# Replacements in an antibody Fv against a PadR family regulator

The binder covers a surface of a bacterial PadR family transcriptional regulator made largely of β-strands, with adjoining helices and a loop. Aromatic side chains lie there among lysines, arginines and a few acidic residues.

Target sequence: MERNQGNLLQGTLDLLILKAIGDGEFHGLGIARRVEQITGDTFKVRPGSLFPALHRMEEAGWLKSFWGASENNRRAKYYRRTKAGERQLGVETEQWTTISRAIGHALKTT

Starting Fv: VH: QVQLVQSGAEVKKPGSSVKVSCKASGYTFKDYPIEWVRQAPGQGLEWMGIIEIEDDEIDYNQRFKGRVTITADESTSTAYMELSSLRSEDTAVYYCARWENEGGKQKMLWGQGTLVTVSS VL: DIVMTQTPLSLSVTPGQPASISCRSSQSVLTSKGINILHWYLQKPGQSPQLLIYEGSNRASGVPDRFSGSGSGTDFTLKISRVEAEDVGVYYCMQMLEPPGTFGQGTKLEIK

Structure prediction before any mutation:
């Protein structure tokens, strides 16, 4: 069983996807590669976790997609972040900062 | 040689379903998305949907949402388009197509088309 | 859905003369990397469609150099520098920047 990919907290994966895409456009496996890169290979993102998140985020309006040529000159589905996605990244970042601060405080008590 | 060969013409009654097949040969089937396009008699082209076979990514034209299902069977190298709840305005030639690269330039490969006639 | 509008819808041309077809999209079809996801197709009488121009200006494999595409964003033009008899058919522009893919109404080119 895939350890904690679903338990990565859905918001954490969404945050990483929004950050990894930035202002660019990437096909699904390219997004996974960038998430691994920006997290120093701490997070391995599998197709079984990645694609459902991309589709859910597209339904939410945070991402949009198009079909274009990949580096191998094959058609691939590319995702880009919308303005709503940019705002959502801000929301997710604030929530993470709050949680991280709270946990850090709790670990220092007593 | 690279080919897309579609199933034969069909005559259907309103309210029924049709499933058109598109058999690919001469290339690695899962590596190239398959698109579906239809054309009613005397009318223009209408995009129906696309499937990226390896990752099972699918987009549909929302005008057909709920009625169209696009699938692929890797073991037979065959893509399928099923249209349900048929109406007379669904009478059309249905094409499957894919893009290919030839010498650094793009080209498209089209099936021969499948005429679906919906009549009572 | 992105609406594609072609003008003219019908065109009758003397052989050897140029032809020009316009395609306008209701929204930009340009990616952030500067690529227009806009394609031109020709459907000759009794045949399946064939790709002529991809991504705004690139000729597809096997397409003669008398065909050219230009434009960006929302306004695109297909030009035929010298129309030949085999160019008869219906020309369509099509966008795929944002699903669903959408075609223009078609422009029927005839020889007079």
């Amino acid at each position: 069983m895939e350890r904690n990919q679903g338990n990565l907290l859905q918001g954490t994966l969404d945050l990483l996807i929004l950050k990894a895409i930035g202002d660019g456009e990437f096909h699904g496996l390219g997004i996974a590669r960038r998430v691994e890169q920006i997290t120093g290979d701490t997070f391995k993102v599998r197709p079984g976790s990645l694609f459902p998140a991309l589709h859910r985020m597209e339904e939410a309006g945070w991402l949009k997609s198009f079909w274009g040529a990949s580096e191998n000159n094959r058609r691939a589905k590319y995702y880009r972040r919308t303005k709503a996605g940019e705002r959502q990244l801000g929301v997710e970042t604030e929530q993470w900062t709050t949680i991280s601060r709270a946990i850090g405080h709790a670990l220092k008590t007593t | 040689q690279v080919q897309l060969v579609q199933s034969g013409a069909e005559v259907k009654k309103p309210g029924s379903s049709v499933k058109v097949s598109c058999k690919a040969s001469g290339y690695t089937f899962k590596d190239y998305p398959i698109e579906w396009v239809r054309q009613a008699p005397g009318q223009g082209l209408e995009w129906m949907g696309i499937i990226e076979i390896e990752d099972d990514e699918i987009d549909y034209n929302q005008r057909f949402k709920g009625r169209v299902t696009i699938t692929a069977d890797e073991s037979t190298s065959t893509a399928y388009m099923e249209l349900s709840s048929l109406r007379s305005e669904d009478t059309a030639v249905y094409y499957c197509a894919r893009w290919e690269n030839e010498g650094g330039k793009q080209k498209m490969l089209w099936g021969q088309g499948t005429l679906v006639t919906v009549s009572s | 859905d992105i609406v594609m509008t072609q003008t003219p819808l019908s065109l009758s041309v003397t052989p050897g003369q140029p032809a020009s077809i316009s395609c306008r999209s209701s929204q930009s079809v340009l990616t952030s990397k500067g690529i227009n996801i806009l394609h031109w197709y020709l459907q000759k009488p009794g045949q399946s469609p064939q790709l002529l121009i991809y991504e705004g200006s690139n000729r597809a494999s096997g397409v003669p150099d008398r065909f050219s595409g230009s434009g960006s964003g929302t306004d695109f033009t297909l030009k035929i520098s010298r129309v030949e008899a085999e160019d008869v058919g219906v020309y369509y522009c099509m966008q795929m920047l944002e699903p669903p893919g959408t075609f223009g109404q078609g422009t029927k080119l005839e020889i007079k």

Numbering is sequential along each chain, and binder residues carry VH or VL. All structures and binding effects here come from computation, not experiment. Each step modifies the incumbent, the best design so far.

## VH Ile50 to Leu

VH Ile50, in CDR-H2, rests against target Trp67. Can its isomer do the same job?

Leucine is predicted to diminish binding sharply, and the starting design stays. No reliable pose emerges, but moving the side chain's branch may spoil the fit against the indole.

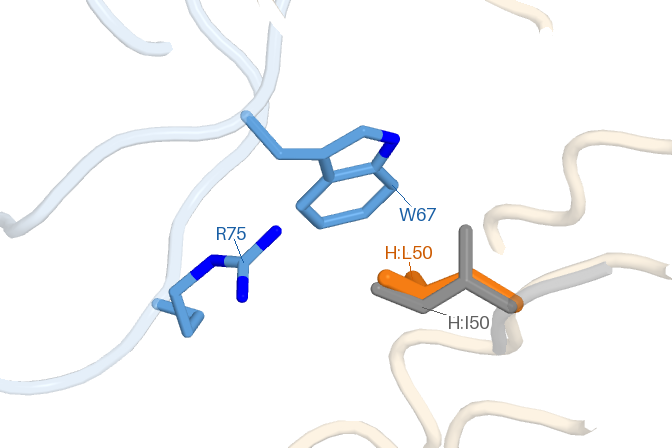
VH Ile50 to Leu beside target Trp67 and Arg75, with the old side chain gray, the new one orange and target residues blue. The close-ups each come from a single predicted structure, whose polar contacts are dashed; the description keeps to bonds found in a majority of the models.

## VH Pro33 to Gln and VL Glu55 to Val

VH Pro33, in CDR-H1, contacts target Trp67 and Arg75, while VL Glu55, in CDR-L2, grazes target Ala69. What follows from replacing both?

The pair underperforms badly in silico and is dropped. The complex cannot be modelled with confidence. Losing proline's compact, rigid ring could matter, but neither replacement can be singled out.

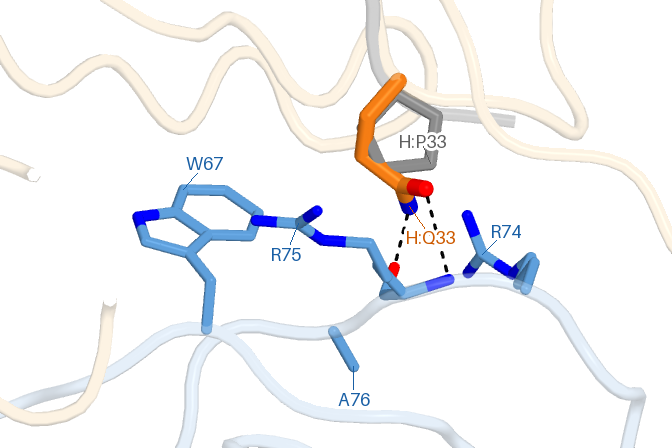
VH Pro33 to Gln, with target Trp67, Arg74 and Arg75.

## VH Glu57 to Trp

In CDR-H2, VH Glu57 lies against target Phe51 and Lys77 and hydrogen-bonds to target His55 and Tyr79. How does tryptophan fare among these rings?

The predicted effect is strongly negative, so the incumbent stands. There is no dependable pose; the indole may simply be too bulky.

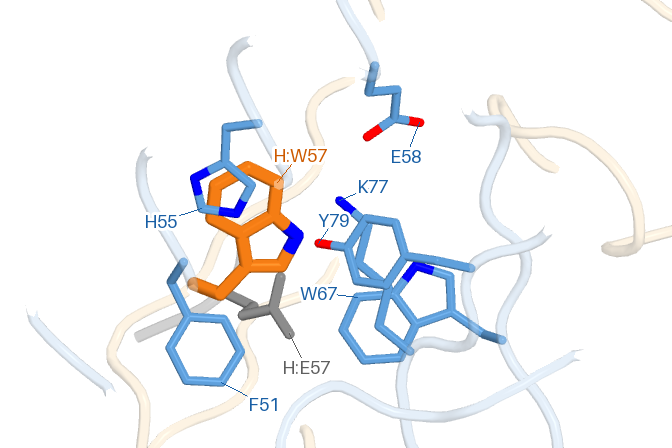
VH Glu57 to Trp, overlaid on the incumbent's pose, with target Phe51, His55, Lys77 and Tyr79.

## VH Ile50 to Tyr

VH Ile50 offers target Trp67 an aliphatic surface. What if it offers a phenol ring?

Tyrosine is predicted to diminish binding greatly and is set aside. Its placement is uncertain, but the space beside the tryptophan may be too tight for a ring.

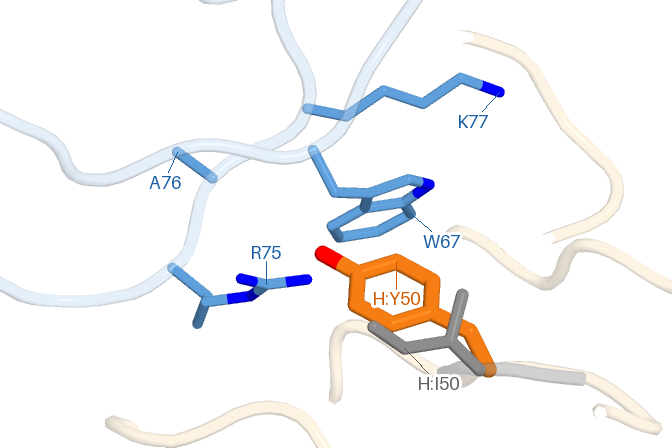
VH Ile50 to Tyr, overlaid on the incumbent's pose, with target Trp67, Arg75 and Lys77.

## VL Thr31 to Tyr

VL Thr31, in CDR-L1, touches target Phe66. Does a larger, aromatic neighbor make a difference?

Predicted binding is about the same, and threonine stays. Tyrosine keeps that contact and both touches and hydrogen-bonds to target Glu25, but VL Ser32 loses its backbone hydrogen bond to the same glutamate. At target Arg74, VH Glu54 gains a salt bridge while VH Asp31 loses its packing. The gains and losses plausibly cancel.

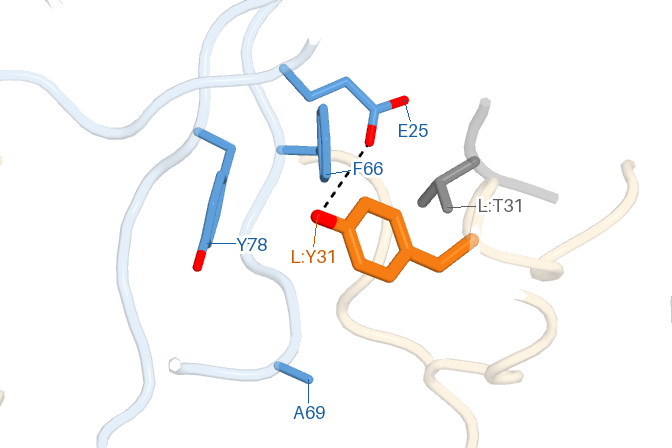
VL Thr31 to Tyr, with target Glu25 and Phe66.

## VH Ile50 to Phe

Phenylalanine is tyrosine without the hydroxyl. Can it stand in for VH Ile50 against target Trp67?

It underperforms by a wide margin in silico, with no trustworthy pose, and isoleucine remains. Since leucine and both rings fare poorly, the position seems to need isoleucine's β-branched shape as well as its hydrophobicity.

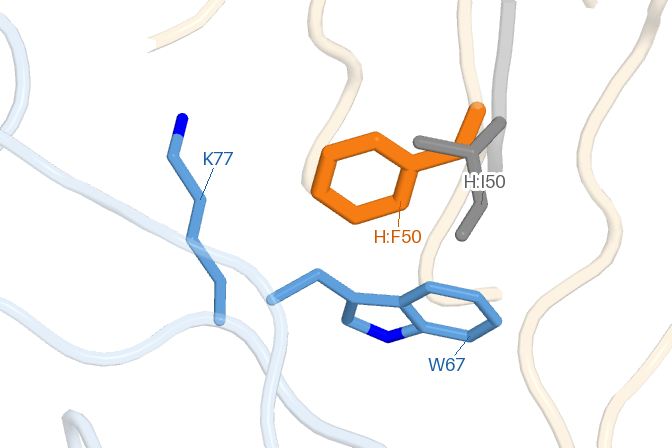
VH Ile50 to Phe, with target Trp67 and Lys77.

## VH Asn101 to Gly

VH Asn101, in CDR-H3, sits against target Asn73. What happens without its side chain?

The predicted effect is neutral, leaving the incumbent in place. Glycine only brushes target Asn73, which suggests that the original contact contributes little.

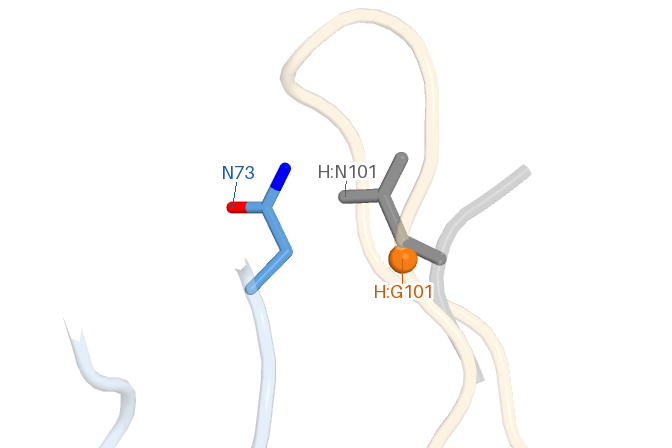
VH Asn101 to Gly, with target Asn73.

## VH Asp31 to Trp

VH Asp31, in CDR-H1, lies against target Arg74 and forms a salt bridge with it. Tryptophan can stack on arginine, so which partner suits it better?

Tryptophan underperforms in silico, and aspartate is kept. The variant's pose is unresolved, but the missing charge pair is a likely cost.

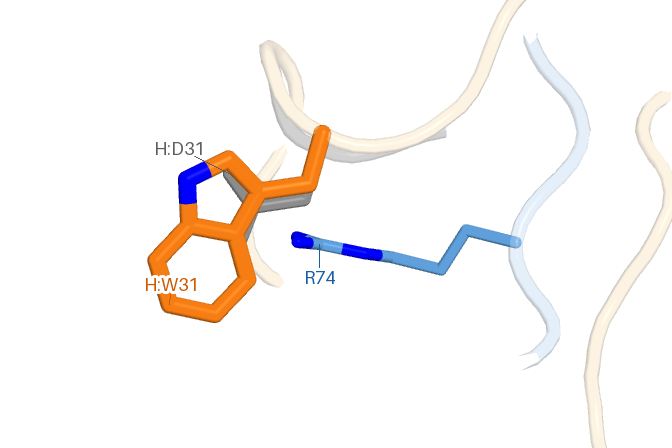
VH Asp31 to Trp, with target Arg74.

## VH Asp59 to Tyr

VH Asp59, in CDR-H2, hydrogen-bonds to target Trp67 and forms a salt bridge with target Lys77. What does tyrosine do here?

It is predicted to diminish binding severely and is not kept. No reliable structure shows why, though a large neutral ring cannot make the salt bridge and may crowd the site.

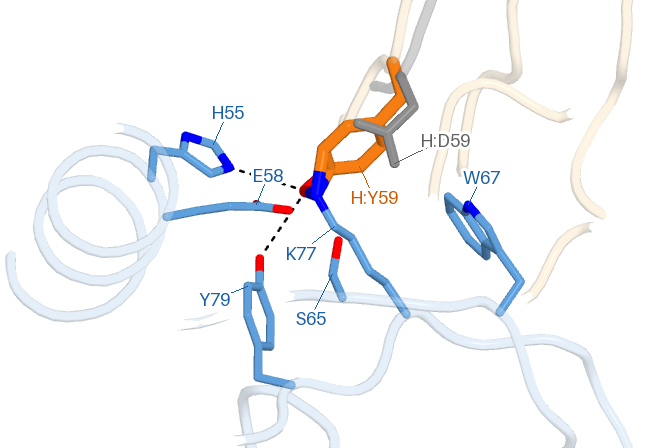
VH Asp59 to Tyr, with target Glu58, Trp67 and Lys77.

## VH Glu57 to Gln

VH Glu57 meets target Phe51, His55, Lys77 and Tyr79. What if it keeps its size but loses its charge?

Glutamine is predicted to boost binding, giving a new incumbent. In this model it packs only against target Phe51, without the earlier hydrogen bonds, so the contacts do not explain the gain. One possibility is that an amide costs less to withdraw from water than a carboxylate.

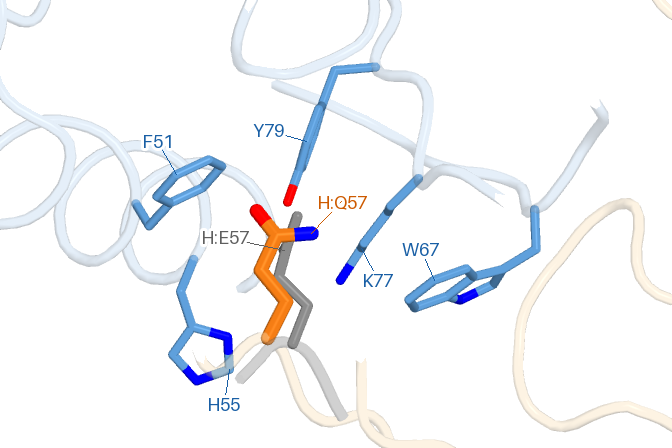
VH Glu57 to Gln, with target Phe51, His55, Lys77 and Tyr79.

## VH Asp55 to Tyr

VH Asp55, in CDR-H2, leans on target Phe51. How does an aromatic side chain compare?

The predicted effect is positive, and VH Tyr55 joins VH Gln57 in the incumbent. Tyrosine reaches target Leu29 and Pro47 as well as Phe51. This nonpolar patch on the helices probably suits a broad ring better than a short acid.

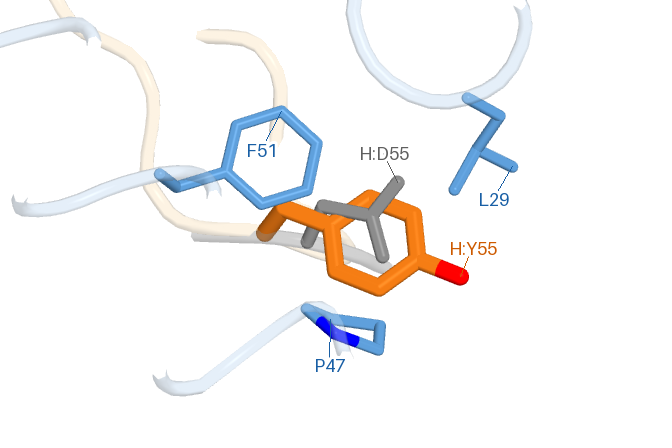
VH Asp55 to Tyr, with target Leu29, Pro47 and Phe51.

## VH Asn101 to Asp

VH Asn101 touches target Asn73 without hydrogen-bonding to it. Does an acid of similar shape change anything?

Aspartate outperforms the incumbent in silico and is carried forward. It keeps the contact and adds a hydrogen bond to target Asn73, while VH Gln106 gains one to target Arg75. Given glycine's neutral result, the benefit likely comes from these new polar interactions.

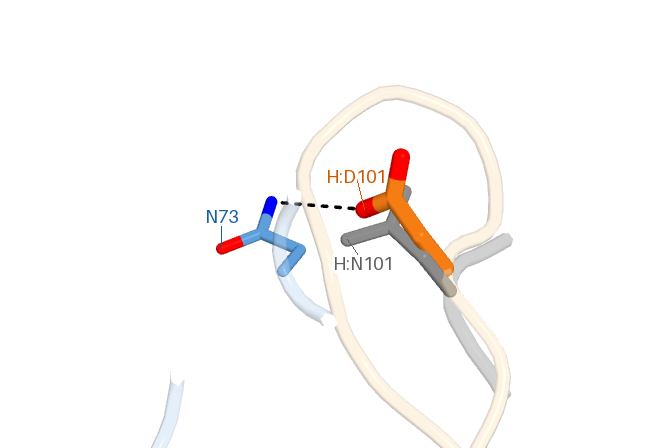
VH Asn101 to Asp, with target Asn73.

## VL Glu55 to Met

VL Glu55 now makes glancing contact with target Ala69 and Arg75. What comes of a flexible, nonpolar replacement?

The predicted effect is heavily negative, so glutamate stays. Methionine settles against target Gly68, and target Arg75 loses its hydrogen bond with VH Gln106 while gaining a salt bridge with VH Glu35. These shifts hardly explain so large a drop, but the acid may help balance the arginine's charge even without close contact.

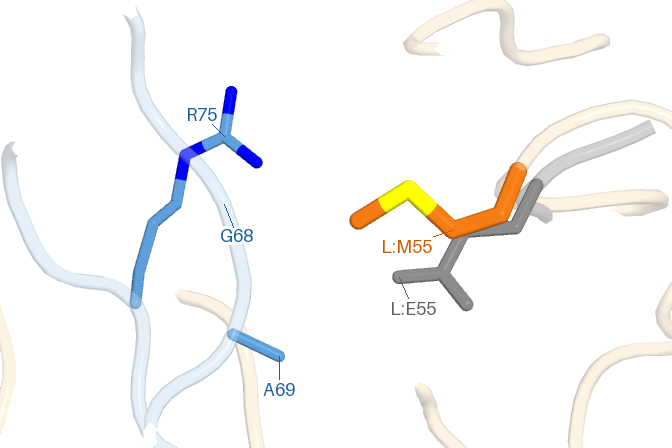
VL Glu55 to Met, with target Gly68, Ala69 and Arg75.

## VH Asp59 to Glu

VH Asp59 bonds with target Trp67 and Lys77 while lying near the like charge of target Glu58. Does an extra methylene matter?

The longer acid is predicted to diminish binding, and the incumbent holds. The salt bridge and the nearby like charge persist, but simple packing replaces the hydrogen bond to target Trp67. Together with the tyrosine result, this suggests that aspartate's short reach matters.

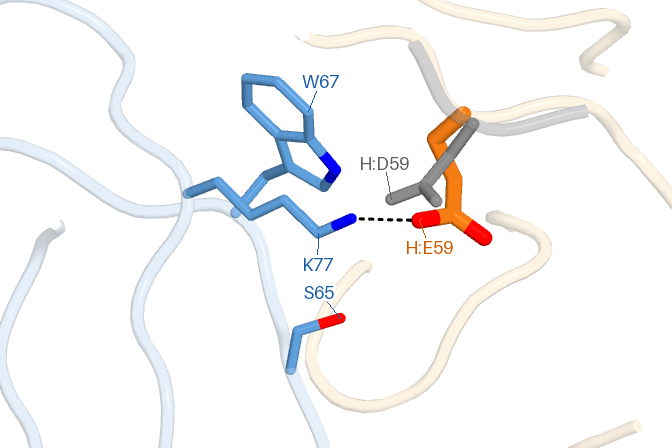
VH Asp59 to Glu, with target Ser65, Trp67 and Lys77.

## VH Gln57 to Leu

In the current incumbent's model, VH Gln57 contacts target Phe51 and Lys77 and hydrogen-bonds to target Tyr79. What if a hydrocarbon takes its place?

The two designs are roughly level in silico, so the incumbent is unchanged. Leucine retains only the contact with target Phe51. Easier burial may offset the lost interactions.

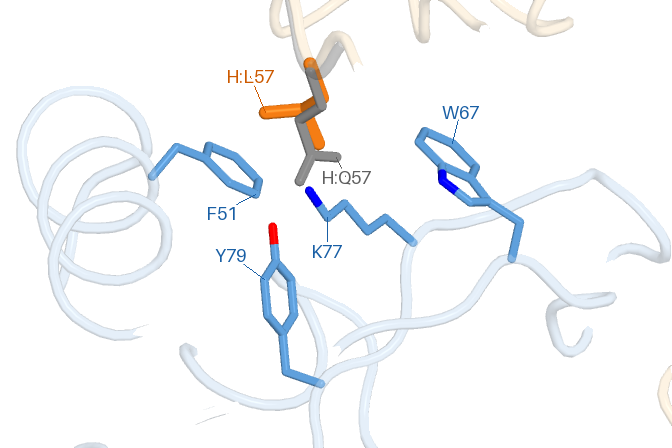
VH Gln57 to Leu, with target Phe51, Lys77 and Tyr79.

## VH Gln57 to Leu and VL Leu97 to Trp

VH Gln57 still meets target Phe51, Lys77 and Tyr79, and VL Leu97, in CDR-L3, rests on target Phe66. How do these replacements fare together?

The pair is predicted to boost binding, and both enter the incumbent. VH Leu57 again touches just target Phe51, while VL Trp97 spans target Phe66 and Arg80. Because the VH replacement alone is neutral, the broader indole probably supplies the gain, although it is not tested by itself.

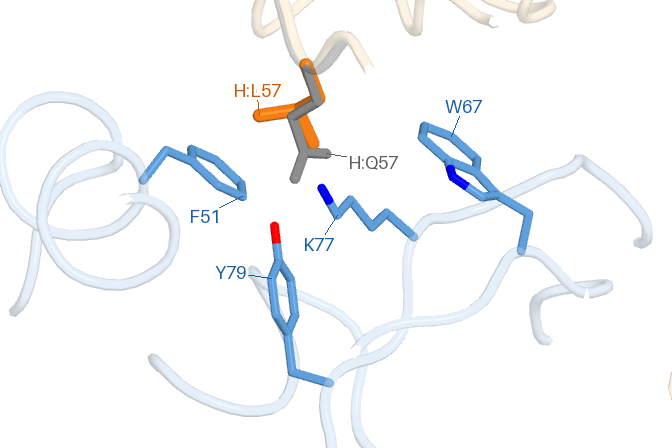
VH Gln57 to Leu, with target Phe51, Trp67, Lys77 and Tyr79.

## VL Met96 to Leu

VL Met96, in CDR-L3, lies against target Trp67, and their backbones share a hydrogen bond. What does a branched side chain change?

Predicted binding scarcely moves, and methionine is retained. Leucine preserves both interactions, and a new salt bridge between VL Glu55 and target Arg75 brings no evident advantage. The tolerance may reflect a backbone bond that either side chain can support.

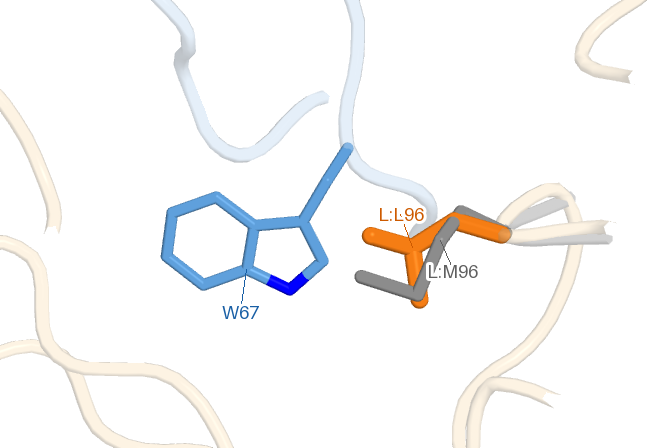
VL Met96 to Leu, with target Trp67.

## VH Tyr55, Leu57 and Asp101 with VL Trp97

The best design of the series carries VH Asp55 to Tyr, VH Glu57 to Leu, VH Asn101 to Asp and VL Leu97 to Trp. It far outperforms the start in silico, and its interface is modelled with confidence.

Final Fv: VH: QVQLVQSGAEVKKPGSSVKVSCKASGYTFKDYPIEWVRQAPGQGLEWMGIIEIEYDLIDYNQRFKGRVTITADESTSTAYMELSSLRSEDTAVYYCARWEDEGGKQKMLWGQGTLVTVSS VL: DIVMTQTPLSLSVTPGQPASISCRSSQSVLTSKGINILHWYLQKPGQSPQLLIYEGSNRASGVPDRFSGSGSGTDFTLKISRVEAEDVGVYYCMQMWEPPGTFGQGTKLEIK

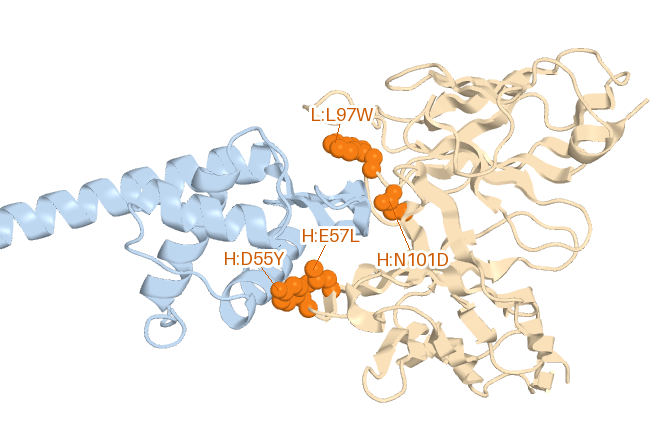
The final complex, with the target pale blue, the binder pale orange and side chains that differ from the start as orange spheres.

What does this target want from a binder? Around target Trp67, the predictions favor a close fit, with β-branched isoleucine at VH 50 and a short acid at VH 59 that also pairs with target Lys77. VL 96 adds a backbone hydrogen bond and accepts methionine or leucine.

They favor large aromatics at VH 55, over target Leu29, Pro47 and Phe51, and probably at VL 97, over target Phe66 and Arg80. At VH 57 they prefer a medium-sized neutral residue, either glutamine or leucine. Along target Asn73, Arg74 and Arg75, they favor acids at VH 101, VH 31 and VL 55, respectively.

The predictions argue against rings at VH 31, 50, 57 and 59, against leucine at VH 50 or a longer acid at VH 59, and against making VL 55 nonpolar, however slight its contacts look. Keeping VH Pro33 is prudent, though its own contribution is unresolved.